A glutamate juts from a helix of our target, its negative charge right beside a patch of leucine, valine and aromatic side chains. The target is a DUF5133 domain-containing protein from Streptomyces, and the binder is a nanobody. Every structure and binding effect here is a computed prediction, not something measured at the bench.

The target sequence: MLLPDRNTVDRLLRHYRAQERTVLARPCDLSALRRFEDTAYTLCVLMGERSARAAVRAAERYVTGNRAPARPALEGLPGA

The starting nanobody: QVQLVESGGGMVQPGGSLRLSCAASGFTISSYIMSWVRRAPGKGPEWVSYILRRPNIKLYADSVKGRFTISRDNAKNTLYLQMNSLKPEDTALYYCAREDPERDAMAYWGQGTQVTVSS

Predicted starting complex, target first:
Amino acid sequence: MLLPDRNTVDRLLRHYRAQERTVLARPCDLSALRRFEDTAYTLCVLMGERSARAAVRAAERYVTGNRAPARPALEGLPGA
Amino acid sequence: QVQLVESGGGMVQPGGSLRLSCAASGFTISSYIMSWVRRAPGKGPEWVSYILRRPNIKLYADSVKGRFTISRDNAKNTLYLQMNSLKPEDTALYYCAREDPERDAMAYWGQGTQVTVSS
């Protein structure tokens, strides 16, 4: 089992941050909110975290440091 | 039928606190994006906060960050807005709203609860 690719985590973290800016700038755009929710969920699964805040912190540490993230769940995404 | 009933508004002095409640019926509150929206006298609607379904992300307007907290209690099927350090600018009619994914809109609204912050 391989650790997440650091470049993949970095790209996902950049998407998360860009989508967060979009939803704050356009709060009536429900499609953007759903995309942001989906990105946040994917980041949670990738980093093995249960909340978006924890997943972002873990991703930030992973892309700038050498610490392994929490192990991803083997049973895929909840309900996926 | 989908119903949203807001409560907990009132008059409070600047610096005070209030907790708004939104009792939901006809749906499971955790299955939808929920929002608090306010309308000040003579102004259009202003979004205050969103709470997303998963992973339970909370978003706030800049004007309320650090002072307001959105939450929900799934056992009571109720949405909350904790409002601290209230300012006269927070005076408004506060609405609870639910998304309608099929219309891509906040389509279900309560009657609102009035918050008045005045000396």

Numbering runs sequentially along each chain, with no antibody scheme. That glutamate is target E37, and the binder's CDR2 meets it with L52, R53 and R54. Nearby, binder Y50, I57 and L59 cover hydrophobic surface around target L33 and F36, while CDR3 reaches target L30 and R34. Each design is made from, and compared with, the best so far, which we call the parent sequence.

After Y50A, L52V and R54S, how well does this nanobody bind? Far less well, the prediction says. In the parent sequence, Y50 lies against target P27 and L33, L52 against target F36 and E37, and R54 against target Y41. The variant cannot be placed reliably, perhaps because shrinking all three side chains removes too much contact surface.

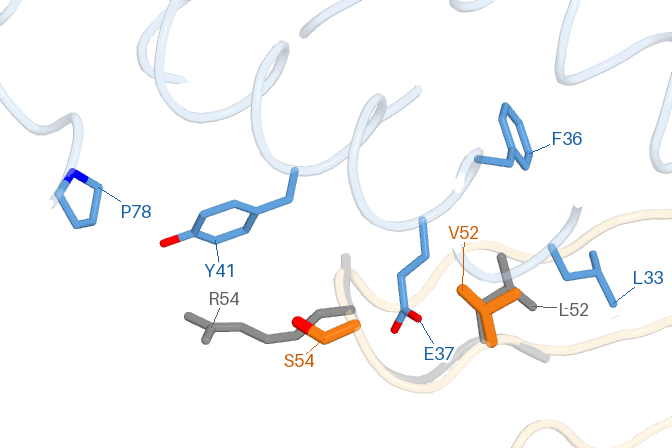
R54S and L52V near target L33, F36, E37 and Y41, with old side chains gray, new ones orange and target residues blue. Here and below, any dashes link polar atoms that lie close in one sampled model; the text follows the consensus of the predictions, so the two can differ.

Gain, loss or no change from R53N, R54T and I57F? A large predicted loss. Binder R53 gives up the charge behind its salt bridge to target E37, position 54 gets shorter, and a ring replaces the isoleucine fitted against target F36, A40 and A52. No dependable pose emerges, so we cannot separate lost charge from possible crowding.

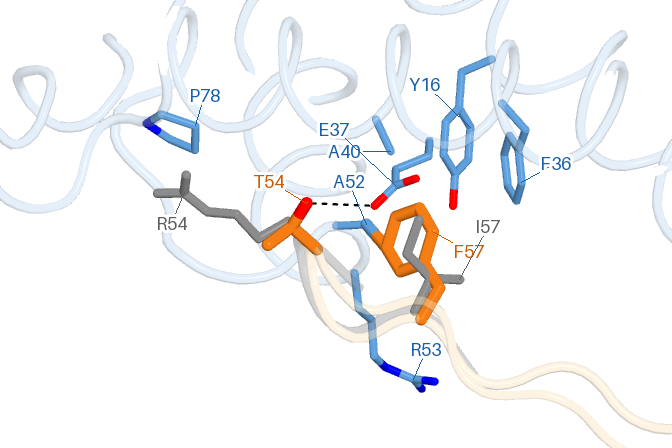
I57F and R54T beside target F36, E37, A40 and A52.

Frankly, is L52F bad news for binding? No, good news: predicted binding rises. Leucine touches target F36 and E37, and phenylalanine keeps both while reaching target L33. Binder Y50 also picks up target V23, although binder P55 loses target A40 and C44. This swap stands alone, so it earns the credit, probably because the flat ring covers the hydrophobic helix face more fully. F52 joins the parent sequence.

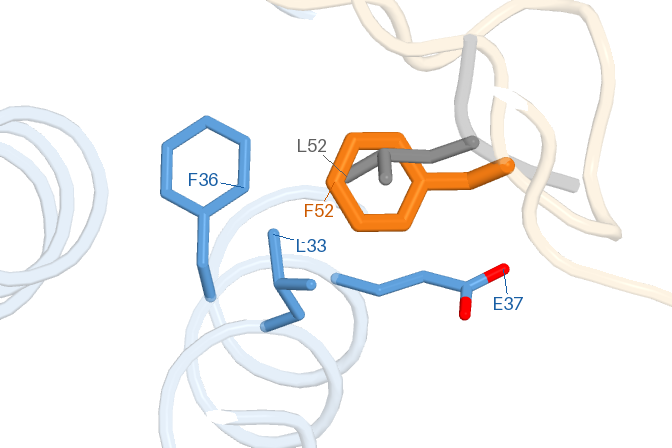
L52F with target L33, F36 and E37.

With F52N and L59Y, how well does the design bind? It is expected to do much worse. A small amide replaces the ring on target L33 and F36, and a bulky tyrosine replaces the leucine resting on target E20, V23, L24 and F36. Lost hydrophobic cover and crowding are both plausible, but there is no trustworthy complex to inspect.

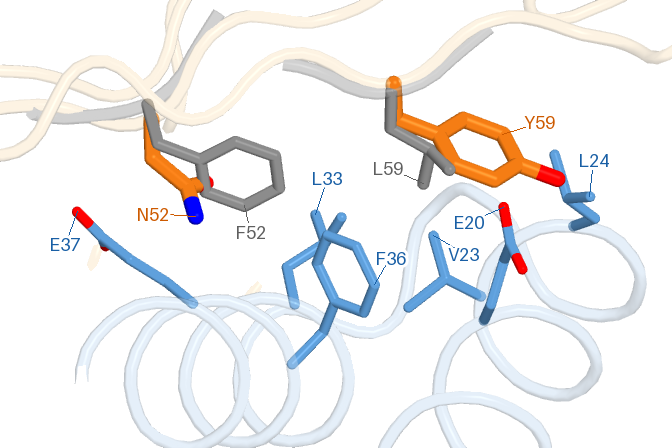
L59Y and F52N laid onto the earlier pose, near target V23, L24, L33 and F36.

Do F52W and L59I bring gain, loss or no change? A heavy computed loss. Both positions stay hydrophobic, yet the binder finds no convincing placement. Tryptophan is larger than phenylalanine, and isoleucine branches closer to the backbone than leucine. The original residues both touch target F36, which suggests that shape matters there as well as greasiness.

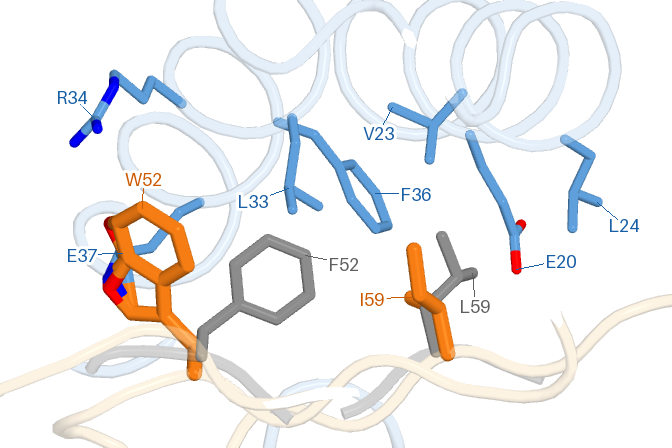
F52W and L59I among target V23, L33, F36 and E37.

Are R53H, N56I and D104N bad news for binding? No, modelled binding improves. Binder H53 trades a salt bridge with target E37 for a side-chain hydrogen bond, and removes a positive charge from beside target R34. Binder N56 contacts target R50, whereas I56 settles on target Y41 and C44, suitable partners for a nonpolar residue. Binder N104 gives up aspartate's salt bridge to target R34 and only grazes the surface. We cannot apportion the credit, and all three swaps carry forward.

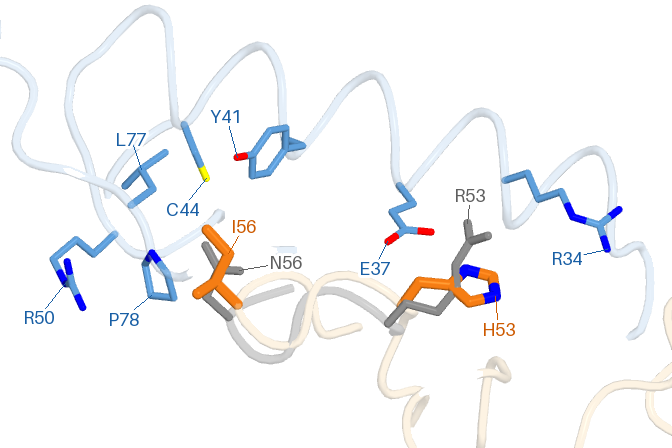
N56I and R53H with target R34, E37, Y41, C44 and R50.

After F52R and I56E, how does binding fare? Far worse, by prediction. Binder F52 covers target L33 and F36, and binder I56 covers target Y41 and C44. Both swaps put a charge where a nonpolar group sits. Stripping water from charged groups is costly, which may explain why no clear pose forms.

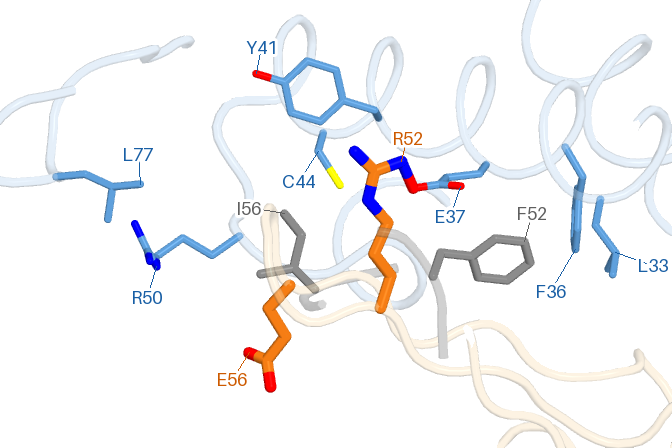
I56E and F52R near target L33, F36, Y41 and C44.

Gain, loss or no change from F52H and A105L? A steep predicted loss, with the binder's position left uncertain. Histidine offers target L33 and F36 a smaller, more polar ring. Leucine adds bulk in CDR3, where alanine merely brushes target C28 and L30. Either could be responsible.

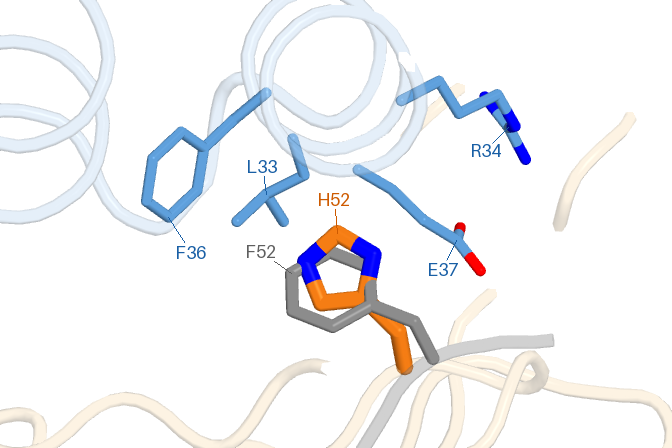
F52H beside target L33, R34, F36 and E37.

Do Y50W and N104Y spell trouble for binding? No, computed binding goes up. Binder W50 keeps tyrosine's contacts with target V23, P27 and L33, including the hydrogen bond to the P27 backbone, and adds target L24. Binder Y104 only skims target C28. Elsewhere, binder I33 and E99 gain contact with target L33, while E99 loses its salt bridge to target R34. The broader ring, still able to donate a hydrogen bond, is an appealing explanation, but it is not tested alone. Both swaps enter the parent sequence.

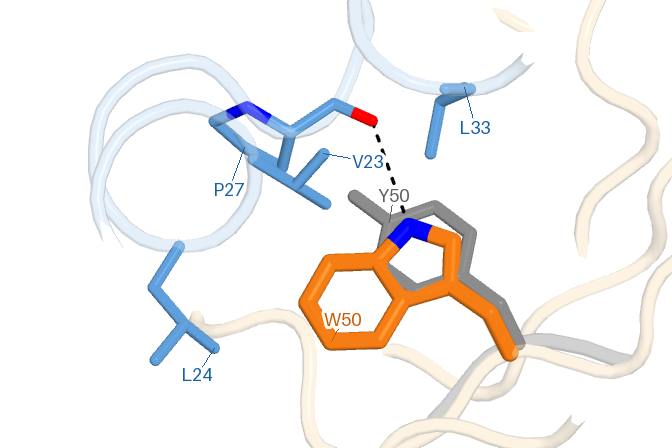
Y50W with target V23, L24, P27 and L33.

How well does the nanobody bind after I56E and E99D? Much less well in the model. Binder position 56 leaves target Y41 for target R50, and position 99 moves from target L33 to L30. The pose shifts, and binder R54 loses the salt bridge it makes with target E37 in the parent sequence. Giving up nonpolar packing on Y41 may contribute, as may the shorter acid in CDR3.

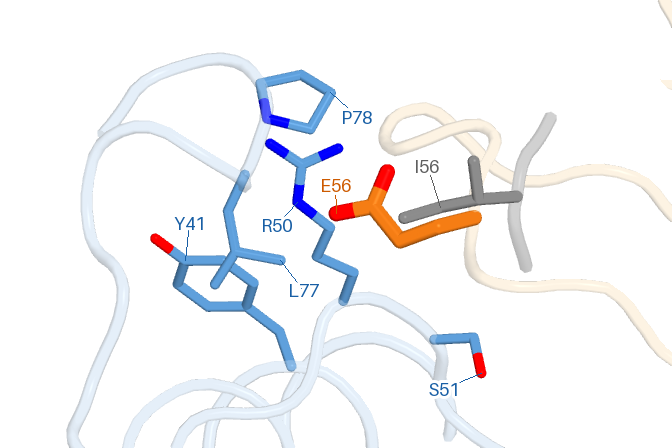
I56E near target Y41, R50 and S51.

Is it gain, loss or no change with L59F and E99V? A large loss is predicted. Binder F59 keeps target E20, V23 and F36 and adds L24, while binder V99 keeps target L33 and adds C28. Those contacts alone do not explain the drop. The cost may lie elsewhere: binder H53 loses its packing and side-chain hydrogen bond with target E37, and binder D62 comes near the similarly charged target E20.

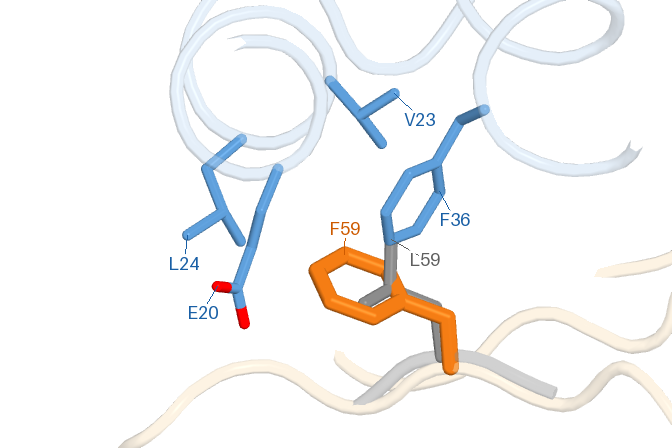
L59F among target E20, V23, L24 and F36.

Honestly, are L59K and A105V bad news? Yes, predicted binding suffers badly. Lysine might pair with target E20, but the leucine it replaces also lies on target V23 and F36, poor company for a charge. Valine enlarges a binder residue that scarcely reaches target C28. Without a reliable pose, the cause stays open.

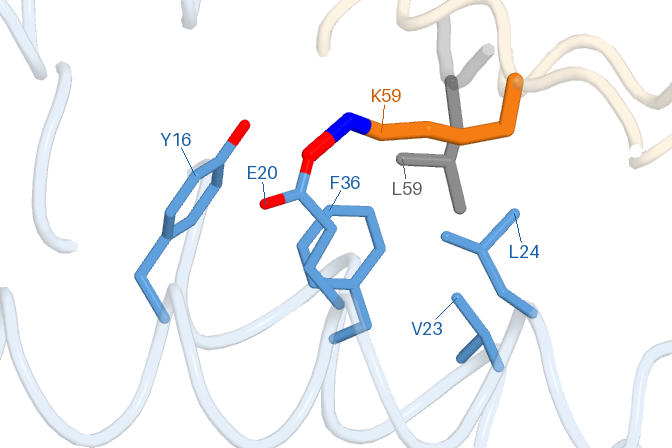
L59K with target Y16, E20, V23, L24 and F36.

After W50Y, I56G and A105I, how well does this design bind? Far more weakly, as computed. Returning to tyrosine gives up target L24. Binder G56 makes a backbone hydrogen bond with target A52 but has no side chain to lay on target Y41, and binder I105 only grazes target C28 and L30. Binder E99 regains its salt bridge with target R34, apparently too little to offset the lost packing.

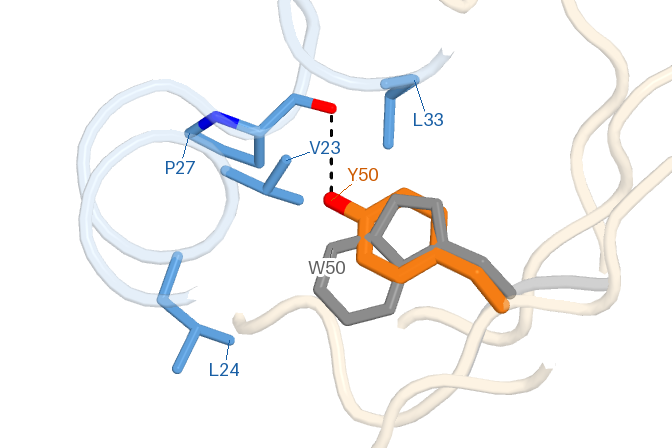
W50Y beside target V23, L24, P27 and L33.

Gain, loss or no change from F52V, H53F and I56M? A severe modelled loss. The binder adopts a different pose, with V52 on target T42, F53 hardly reaching that residue, and M56 lacking a steady partner. Their former contacts with target L33, F36, E37 and Y41 are gone. Valine's short reach may matter, and so may phenylalanine's inability to replace histidine's side-chain hydrogen bond.

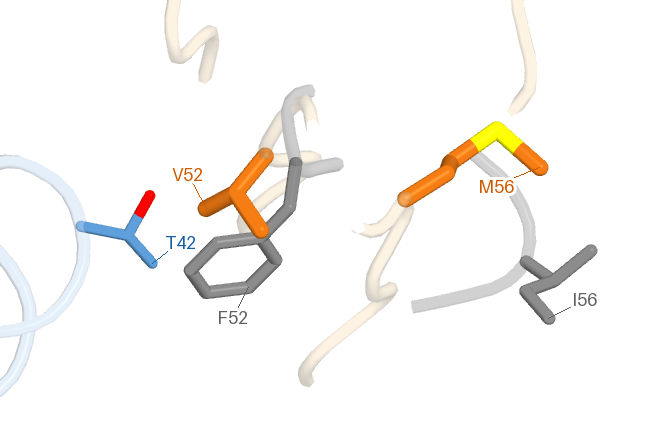
F52V and I56M with target T42, the old binder laid onto the new pose.

Is Y104H bad news for binding? No, the news is neutral: predicted binding stays about the same. Tyrosine and histidine each make only glancing contact with target C28, so there is probably little to win or lose between them. The parent sequence keeps Y104.

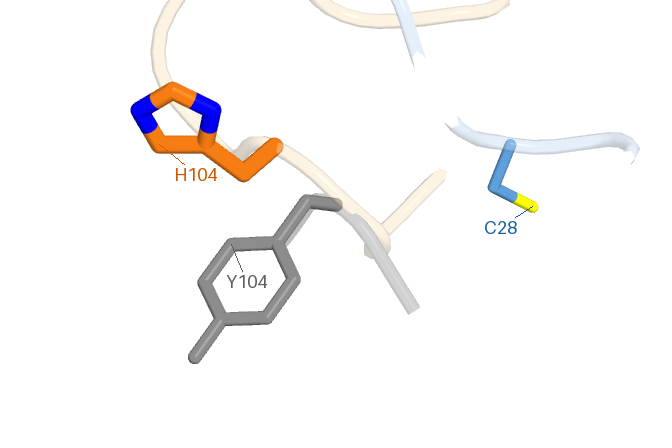
Y104H next to target C28.

With R54K and Y104F, how well does the binder hold on? Much less well, according to the prediction. Binder R54 forms salt bridges with target E37 and D38 and leans on target Y41. In the variant's different pose, K54 keeps only D38 of those partners and sits near the positive target R34, while F104 lands on target R50. Lysine preserves the charge but may lack the spread of arginine's broad, flat tip, although the second swap prevents a firm conclusion.

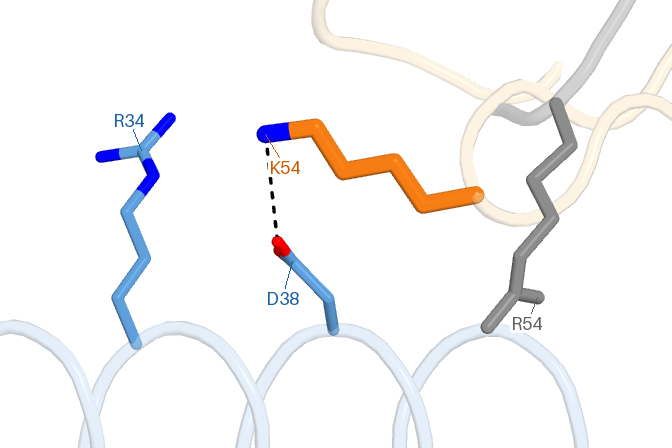
R54K with target R34 and D38, the old binder laid onto the new pose.

Do F52Y, I57Y and L59F give gain, loss or no change? A large computed loss. In the parent sequence, all three binder positions touch target F36, and I57 also meets target E37, A40 and Y41. Enlarging them together may overcrowd that surface, though no credible pose is available to confirm it.

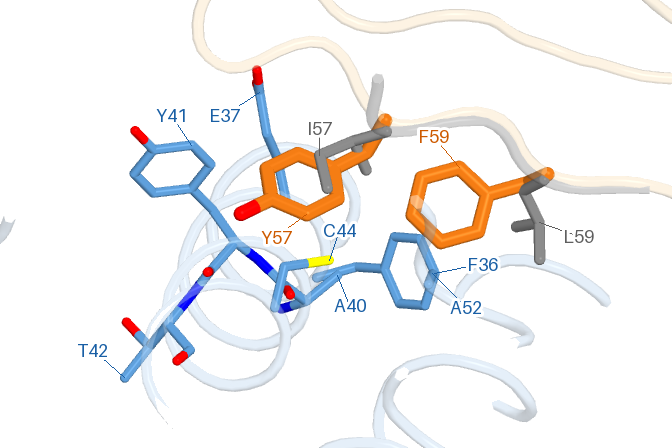
I57Y and L59F laid onto the earlier pose, near target F36, E37, A40 and Y41.

So which design ranks highest overall? It is the one carrying Y50W, L52F, R53H, N56I and D104Y relative to the start. It is predicted to bind far better than the starting nanobody, with moderate confidence in the modelled interface.

Its sequence: QVQLVESGGGMVQPGGSLRLSCAASGFTISSYIMSWVRRAPGKGPEWVSWIFHRPIIKLYADSVKGRFTISRDNAKNTLYLQMNSLKPEDTALYYCAREDPERYAMAYWGQGTQVTVSS

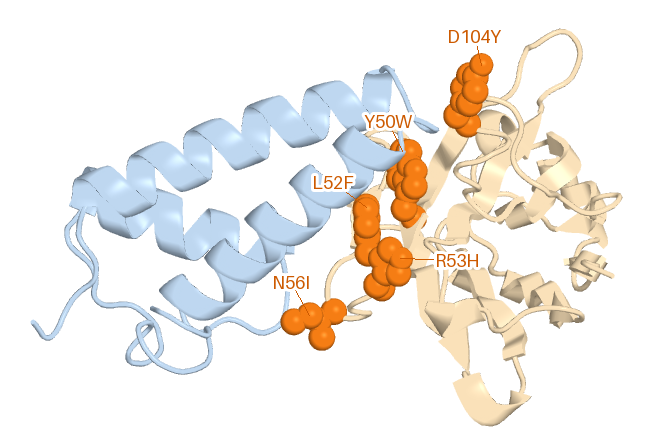
The whole final complex, with the target pale blue, the binder pale orange and side chains that differ from the start as orange spheres.

And what does this target want from a binder? The predictions favor a closely fitted hydrophobic CDR2. That means phenylalanine at binder position 52 over target L33 and F36, the only improvement traced to a single swap. They also favor designs with tryptophan at 50 against target V23, L24 and P27, isoleucine at 56 on target Y41, and the aliphatic I57 and L59 around target F36. For target E37, the preferred partners are a hydrogen-bonding histidine at binder position 53 and an arginine at 54, which also reaches target D38. At the rim, binder position 104 accepts tyrosine or histidine about equally.

What should we avoid? The evidence comes from combined swaps, so it is less sharp. The predictions disfavor designs that put a charge at binder position 52, 56 or 59, put rings at 57 or 59, replace E99 or enlarge A105. Even close chemical relatives of binder F52 and R54 appear only in designs expected to bind far worse.